# Shaping a minibinder against a DjlA N-terminal domain protein

The target is the co-chaperone DjlA N-terminal domain-containing protein from Alteromonadaceae.

Target sequence: MQLSEQQSFNQALIKLSVLLYQVDGMVTLSEQDYLNAMVESLDWQSPICREAFLNDTIYQTRKAIDTGDAMTFLRSLKHDLSFDAEKTLEVAMAITGVDGERSEEETELLSLLTHKLLAKALVSGKDTLQ

Starting minibinder sequence: SRRFRELRRRKRRLFENFLELFEALLEDAFEDELDAGMSEEELDEARRRLYLQVKRLFEKVQEEILRRVDRAEEEERRRQ

The two are predicted to dock like this:
């Protein structure tokens, strides 16, 4: 079954959020609470249940981080995240701002996201892909 | 009260530091477009628009995070 653009965006947003959440290797209760609330807020119409998708995403992002592929993982999300670049950045900033500290890895991922992946979408004012 | 006031201060400082970092790295934006022939004037305008858009979104997020802190403080007060 093919997902709508909105559902593909929702999945990519979860992947980004989990990646940012896991990058520093520490899990705080406030970060966990924000992630859970964000995931619950999404209109989920995928045949794979939300919990199963989240668990698989946690596994895949951990693997990417452990193998040094976090930046490649983030680059793979560019197309789907460009569906709503403003929402993407809002969520990324909120996740990195909740724990009160920002790791070097989070800084690198945020820089890639803002300056390379989403820059054109953010300045064009379009909600569509480029 | 003191706990929540310090939390607000840390959140403000984190967002201020992010904006400073973003501005410092702005010249790294649009390198591919420059290589593809974007004029200096177009590049300056694109970077200015990017900065303003990120600043606007940053301020929106900061306001929401601080409101969530306010709601958490209110809930704690009501439960005590």

All structures and binding outcomes here are computed predictions, with no experiment behind them.

## The edge of the interface near target T107

Assuming the binder acquires V69A, its complex with the target is predicted to be less stable. Binder V69, on helix 3, has no lasting contact with the target, yet the alanine variant cannot be placed with confidence. The contacts do not explain this, though the smaller side chain may support the binder's own fold less well. The starting design remains the parent sequence, the best design so far and the one on which each new variant is built.

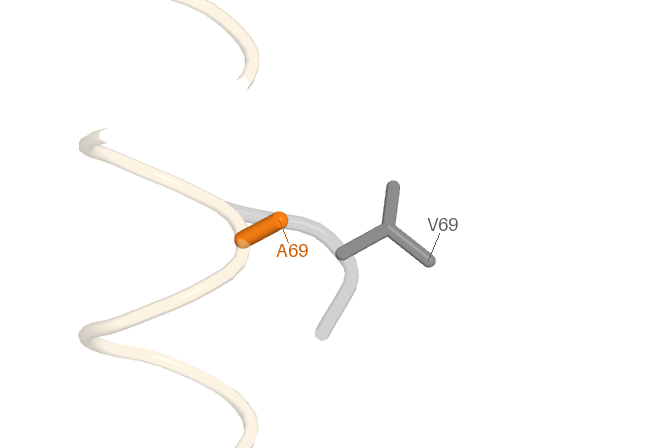
V69A is laid onto the parent's pose, with the old side chain gray and the new one orange; target residues, blue in close-ups, are too distant to appear here. In every panel, a dashed line is a polar contact in that particular model; the text counts only contacts that most of the models share.

In the presence of L21F, predicted binding appears diminished. Binder L21, on helix 1, rests against target T107, and with phenylalanine there is no reliable binding position. The rigid ring may need more room than this spot offers.

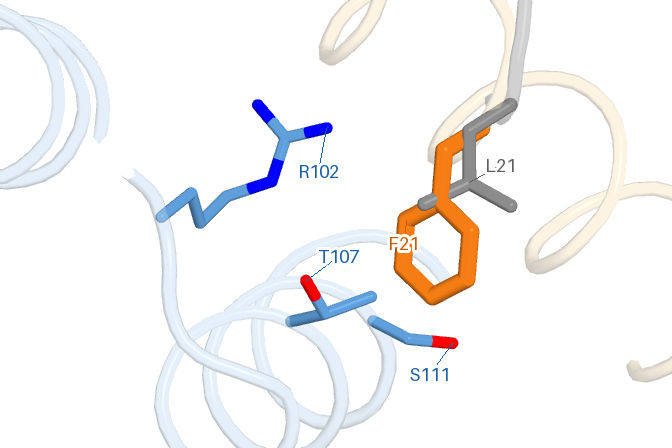
L21F is overlaid on the parent's pose beside target R102, T107 and S111.

## Helix 3 and the patch around target L122

The L50Y variant loses predicted affinity. Binder L50, on helix 3, nestles against target A119, L122 and V123, whereas the tyrosine variant has no well-defined place on the target. A larger side chain with a polar hydroxyl tip is probably a poor match for this nonpolar patch.

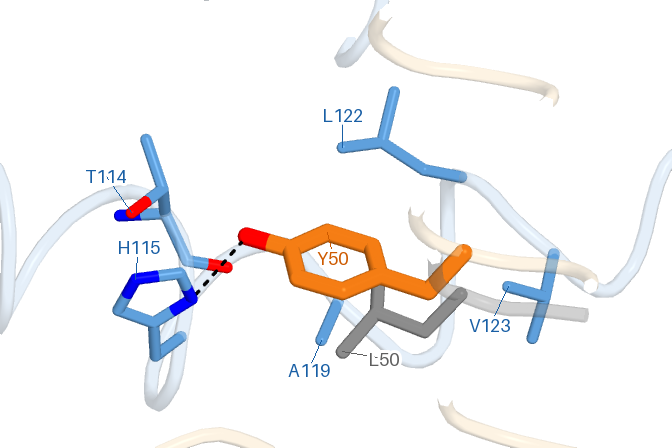
L50Y is shown with target T114, H115, A119, L122 and V123.

A variant combining R49V, L50Y and Q53Y is set against the parent sequence, and its computed binding is inferior. In the parent, binder R49 lies against target V123 and hydrogen bonds to its backbone, while binder Q53 hydrogen bonds to target E86. With these helix 3 residues and L50 replaced, no dependable complex emerges. L50Y is already unfavorable alone, so the result says little about its companions.

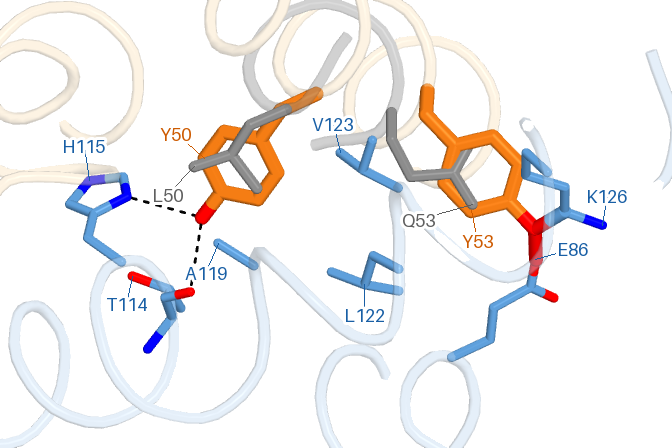
L50Y and Q53Y appear among target residues including E86, A119, L122 and V123.

If the binder acquires Q53R, the complex is expected to be about as stable as before. Arginine turns the hydrogen bond to target E86 into a salt bridge, a pairing of opposite charges, and also reaches target L122, hydrogen bonding to its backbone. Meanwhile, binder L57 and K60 stop packing against target E90. The gains and losses may cancel, and the substitution is not kept.

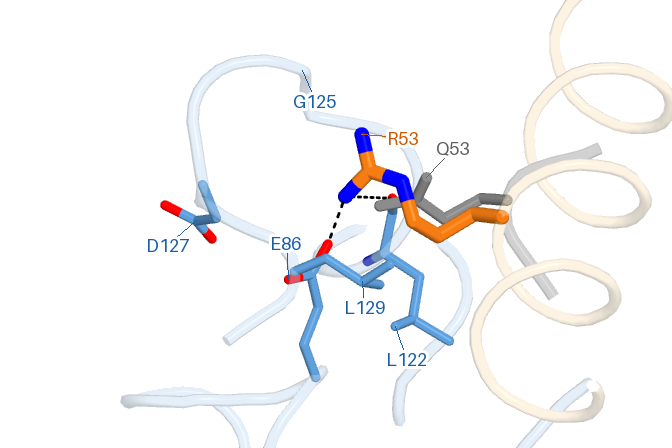
Q53R is shown with target E86, L122, G125, D127 and L129.

With L14H, F30I and L50F present, modelled binding appears weaker. In the parent, binder L14 on helix 1 covers target G97, G100 and R102, while F30, in the following binder loop, shares target A119 and V123 with binder L50. The variant's placement is uncertain. Disturbing nonpolar contacts at both ends of the site is a plausible cause, but no single substitution can be blamed.

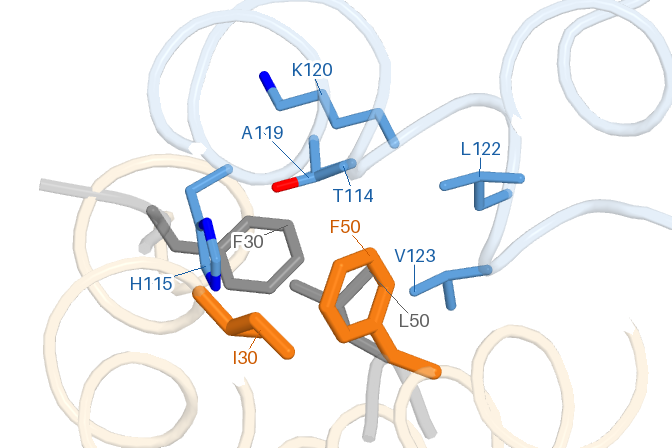
L50F and F30I are drawn near target H115, A119, K120, L122 and V123.

## The target's G100 loop and charged surfaces

The K11I variant gains a great deal of predicted affinity and becomes the parent sequence. Binder K11, on helix 1, lies against target G97 and V98 and hydrogen bonds to their backbone, whereas isoleucine only grazes target G97, V98 and G100. Farther along the helix, binder F18 leaves target R102 for T107, S111 and T114, and the backbone of binder F22 loses its hydrogen bond to target H115.

These contacts do not readily explain so large a gain. One possibility is that holding a charged lysine against this surface, partly out of water, costs more than its hydrogen bonds return.

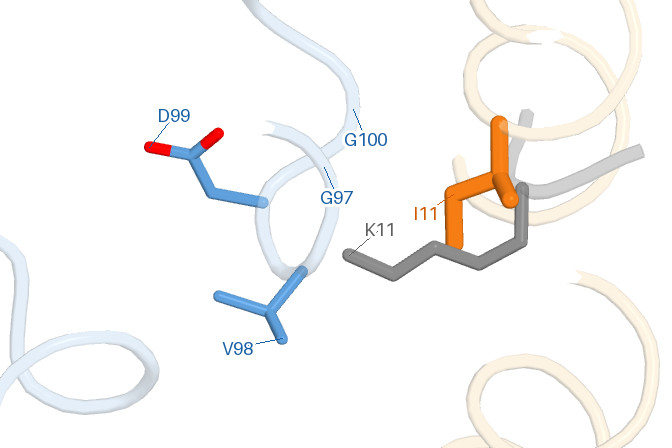
K11I is shown beside target G97, V98, D99 and G100.

Set against this new parent, the L57E variant is computed to bind far less well. Binder L57, on helix 3, sits among target E86, L89, E90 and M93, and glutamate leaves the binder without a convincing position. It likely both spoils the nonpolar packing and brings a negative charge close to the target's glutamates.

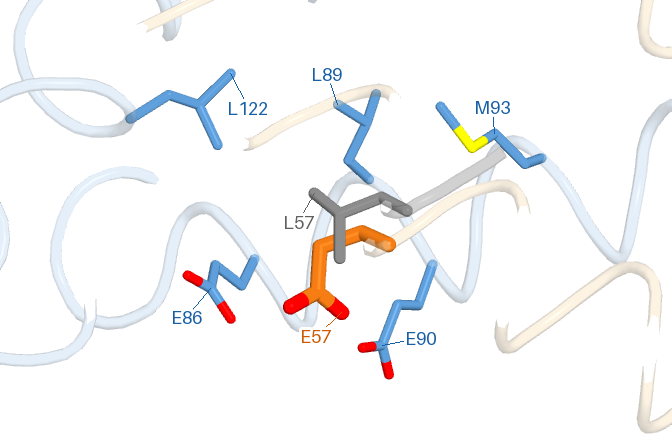
L57E is laid onto the parent's pose with target E86, L89, E90, M93 and L122.

Assuming the binder takes on R10W, A29T and R68E, the complex is predicted to be much less stable. In the parent, R10 on helix 1 meets target G100, A29 in the loop brushes target H115, and R68 on helix 3 leans on target Y34. The variant yields no trustworthy arrangement. Added bulk at the target loop or the shift toward negative charge could be responsible, but the effects cannot be separated.

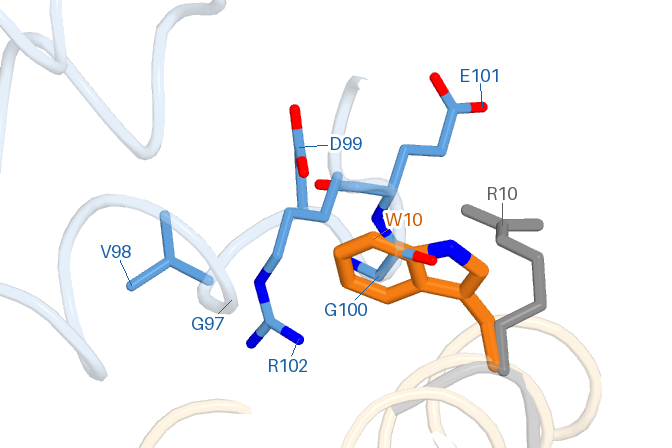
R10W is overlaid on the parent's pose next to target residues G97 through R102.

In the presence of E31R, predicted binding appears sharply diminished. Binder E31, on helix 2, forms a salt bridge with target K116, and after the charge reversal the binder cannot be positioned reliably. Repulsion between the arginine and that lysine is the natural inference.

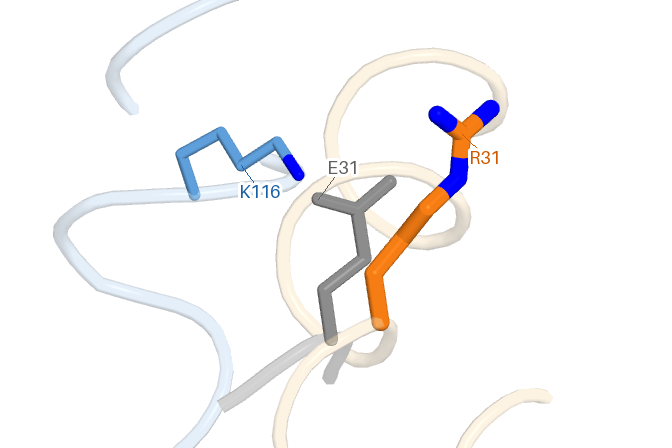
E31R is laid onto the parent's pose beside target K116.

## Around target M93, V98 and H115

The variant carrying E31T, F58A and I65L gains predicted affinity, and all three substitutions pass into the parent sequence. Binder T31 holds target K116 through a hydrogen bond in place of the salt bridge. On helix 3, binder A58 still touches target M93, and L65 adds target A94 to the contacts with G97 and V98.

Binder F15 and F18 also settle against target M93, with F18 moving off target T107, S111 and T114. Removing the ring at binder position 58 may make room for this rearrangement, although none of the substitutions is tested alone.

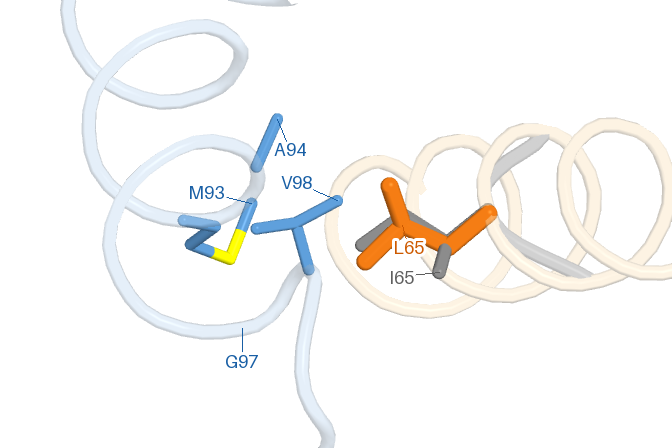
I65L is shown with target M93, A94, G97 and V98.

When the L25H variant is compared with the updated parent, its computed binding is superior, so it too is carried forward. Position 25, on binder helix 1, keeps its backbone hydrogen bond to target H115 but no longer packs against that residue, and binder D28 now does so. A more polar side chain may suit this spot and let the end of the helix sit more comfortably.

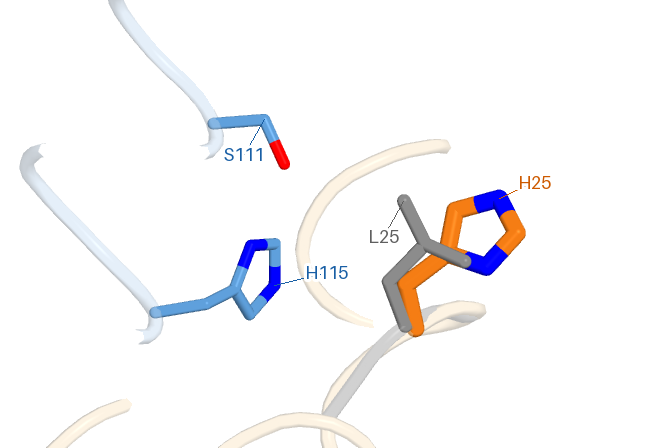
L25H appears alongside target S111 and H115.

Should the binder acquire F18W, the complex is expected to remain about as stable. Binder F18 contacts target M93 and L110, and tryptophan preserves these contacts while extending to target T114. There seems to be room for the larger ring but no clear reward, so the parent keeps F18.

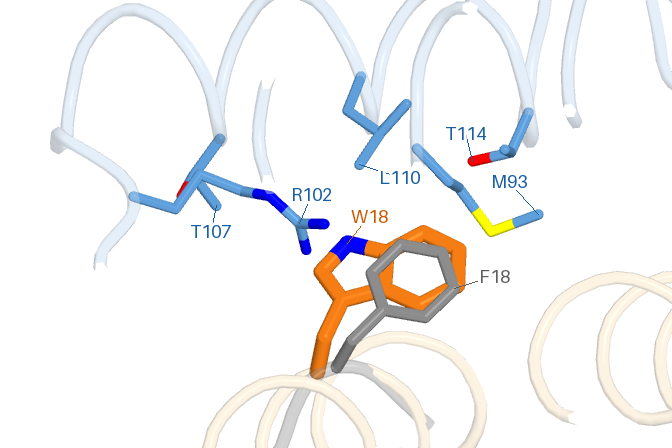
F18W is shown among target M93, R102, T107, L110 and T114.

With L7H in place, modelled binding appears essentially unaffected. Histidine, early in binder helix 1, rests on target D99 as leucine does and adds a hydrogen bond to the backbone of target V98. Binder R10 also picks up target E101. The new hydrogen bond may merely replace one with water, and the parent sequence stays as it is.

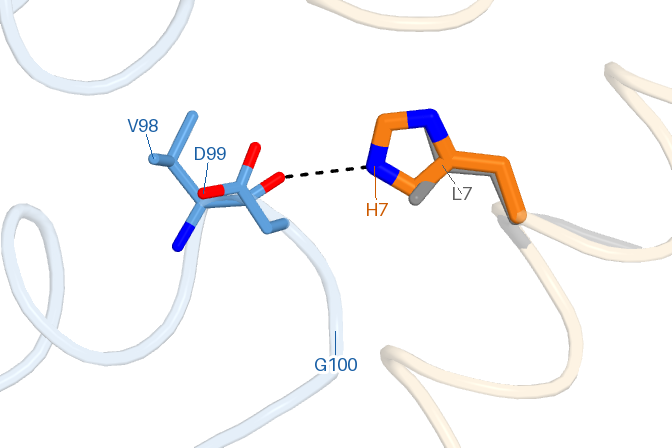
L7H is drawn beside target V98, D99 and G100.

## The binder loop and the helices around it

The variant with F15M, F30I and E64M loses predicted affinity. Binder M15 only skims target M93, where phenylalanine packs, while M64 on helix 3 makes firmer contact with target Y34 than glutamate does. In the binder loop, I30 gives up target A119 and V123 and forms a hydrogen bond between its own backbone and that of target H115.

Nearby, binder H25 and D28 lose their backbone hydrogen bonds to target H115 and K116, respectively, and D28 comes away from H115. This suggests a shifted loop, though the loosening at binder position 15 may also matter.

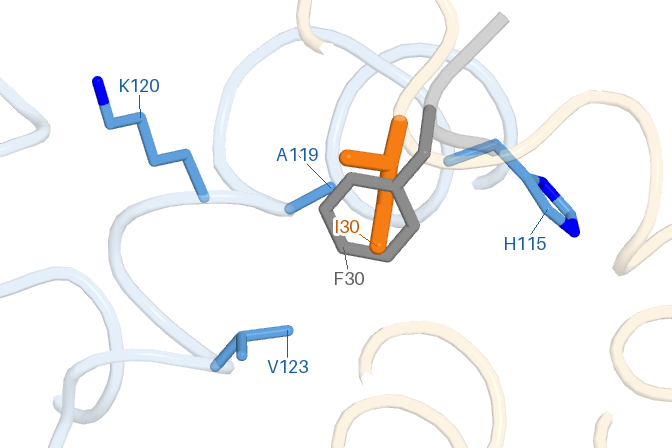
F30I is shown with target H115, A119, K120 and V123.

A variant bearing F30W, Q53I and L57F is set against the parent sequence, and its predicted binding is far inferior. Binder W30 retains target A119 and V123 and adds K120. Binder I53 exchanges the hydrogen bonds to target E86 and the L122 backbone for nonpolar contact with target L122, V123 and L129. Binder F57 keeps target E86 and L89 but trades E90 for L129.

Elsewhere, binder R56 loses its salt bridge to target E86, R10 its hydrogen bond to the target D99 backbone, and D28 its contact with target H115. The added nonpolar contact apparently cannot make up for the lost polar interactions.

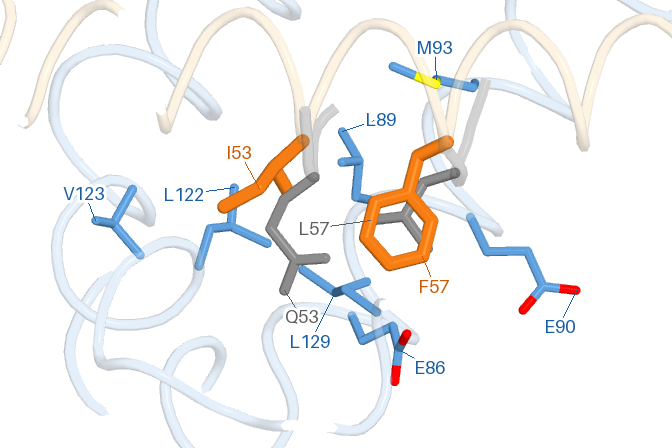
L57F and Q53I appear with target residues including E86, L89, E90, L122 and L129.

Assuming the binder acquires F15L, L26Y and F30E, the modelled complex is far less stable. Binder L15 loses hold of target M93, and Y26 on helix 1 merely brushes target H115, as leucine does. Binder E30 leaves target A119 and V123 for glancing contact with H115 and K116.

Binder H25 gains packing with target H115, and binder E33 reaches target K120 and forms a salt bridge with target K78. However, binder L14 slips off target R102, and target H115 loses both its packing with binder D28 and the backbone hydrogen bond that F22 makes in this parent. Removing the phenylalanines from their nonpolar partners is a likely cause, with the share of each unknown.

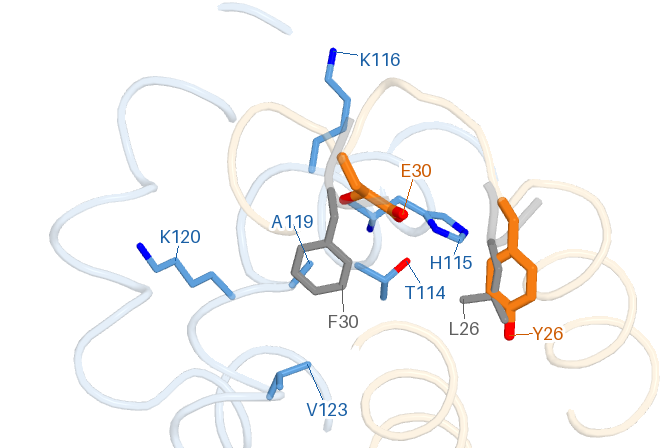
F30E and L26Y are shown near target H115, K116, A119, K120 and V123.

## The flanks at target A94 and K120

In the presence of L65Y, predicted binding appears greatly diminished. Tyrosine touches target A94, G97 and V98, just as leucine does, and even adds a hydrogen bond to the A94 backbone. On helix 1, however, binder L7 parts from target D99 and binder R10 from target G100. The bulky ring may lever that helix away from the target loop.

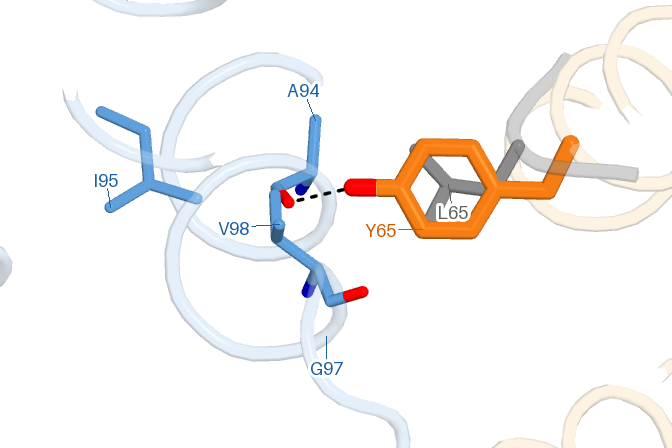
L65Y is drawn with target A94, I95, G97 and V98.

The variant combining H25N, L34E and E64Q roughly keeps its predicted affinity and does not replace the parent. Binder N25 preserves the backbone hydrogen bond to target H115, while Q64 drops a faint contact with target Y34. On helix 2, where binder L34 has no regular partner on the target, glutamate forms a salt bridge with target K120, and binder D32 pairs with target K116. These charge pairs may be too exposed to water to add much, or they may offset a loss from the other substitutions.

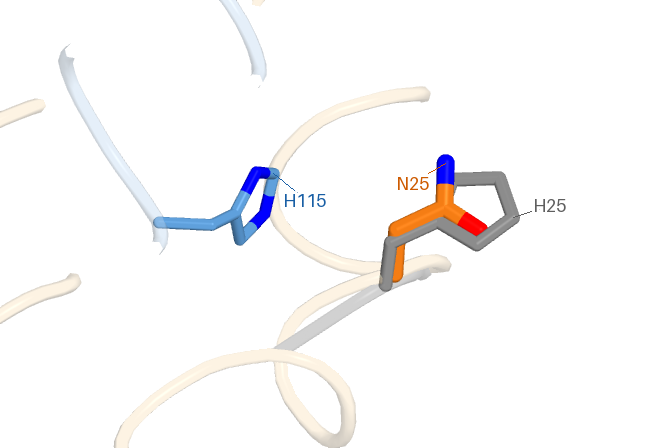
H25N is shown beside target H115.

## The whole interface

The best design overall carries K11I, L25H, E31T, F58A and I65L. It is predicted to bind far better than the starting design, and its interface is modelled with confidence.

Final sequence: SRRFRELRRRIRRLFENFLELFEAHLEDAFTDELDAGMSEEELDEARRRLYLQVKRLAEKVQEELLRRVDRAEEEERRRQ

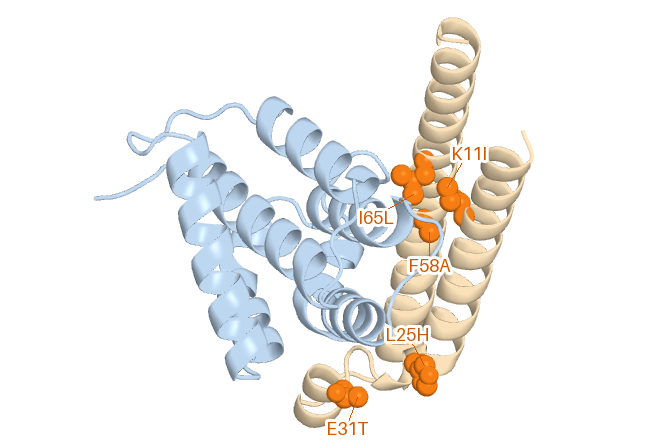
The final complex shows the target in pale blue and the binder in pale orange, with side chains that differ from the start as orange spheres.

The predictions favor a nonpolar core with carefully sized side chains. On binder helix 3, that means leucine at position 50 against target A119, L122 and V123, at 57 against target L89 and its neighbors, and at 65 against target A94, G97 and V98. Binder F15, F18, A58 and V61 gather around target M93, and position 18 also accepts tryptophan. Phenylalanine appears to suit binder positions 15 and 30, since every variant replacing either fares worse, though always alongside other substitutions.

Near the target's G100 loop, where binder L7, R10 and L14 make contact, the predictions strongly prefer isoleucine to lysine at binder position 11. Elsewhere they favor polar partners: binder Q53 (or arginine) and R56 facing target E86, binder K60 facing target E90, and histidine or perhaps asparagine at binder position 25 near target H115. Threonine or glutamate at binder position 31 can engage target K116.

The substitutions to avoid, by these predictions, include phenylalanine at binder position 21, tyrosine at 50 or 65, and alanine at 69, even though that position lies off the interface. Facing like charges are especially unfavorable, as with glutamate at binder position 57 or arginine at 31. Extra hydrogen bonds and salt bridges bring no dependable gain in predicted affinity, so the favored side chains are those that fit their own spot while leaving the main packing intact.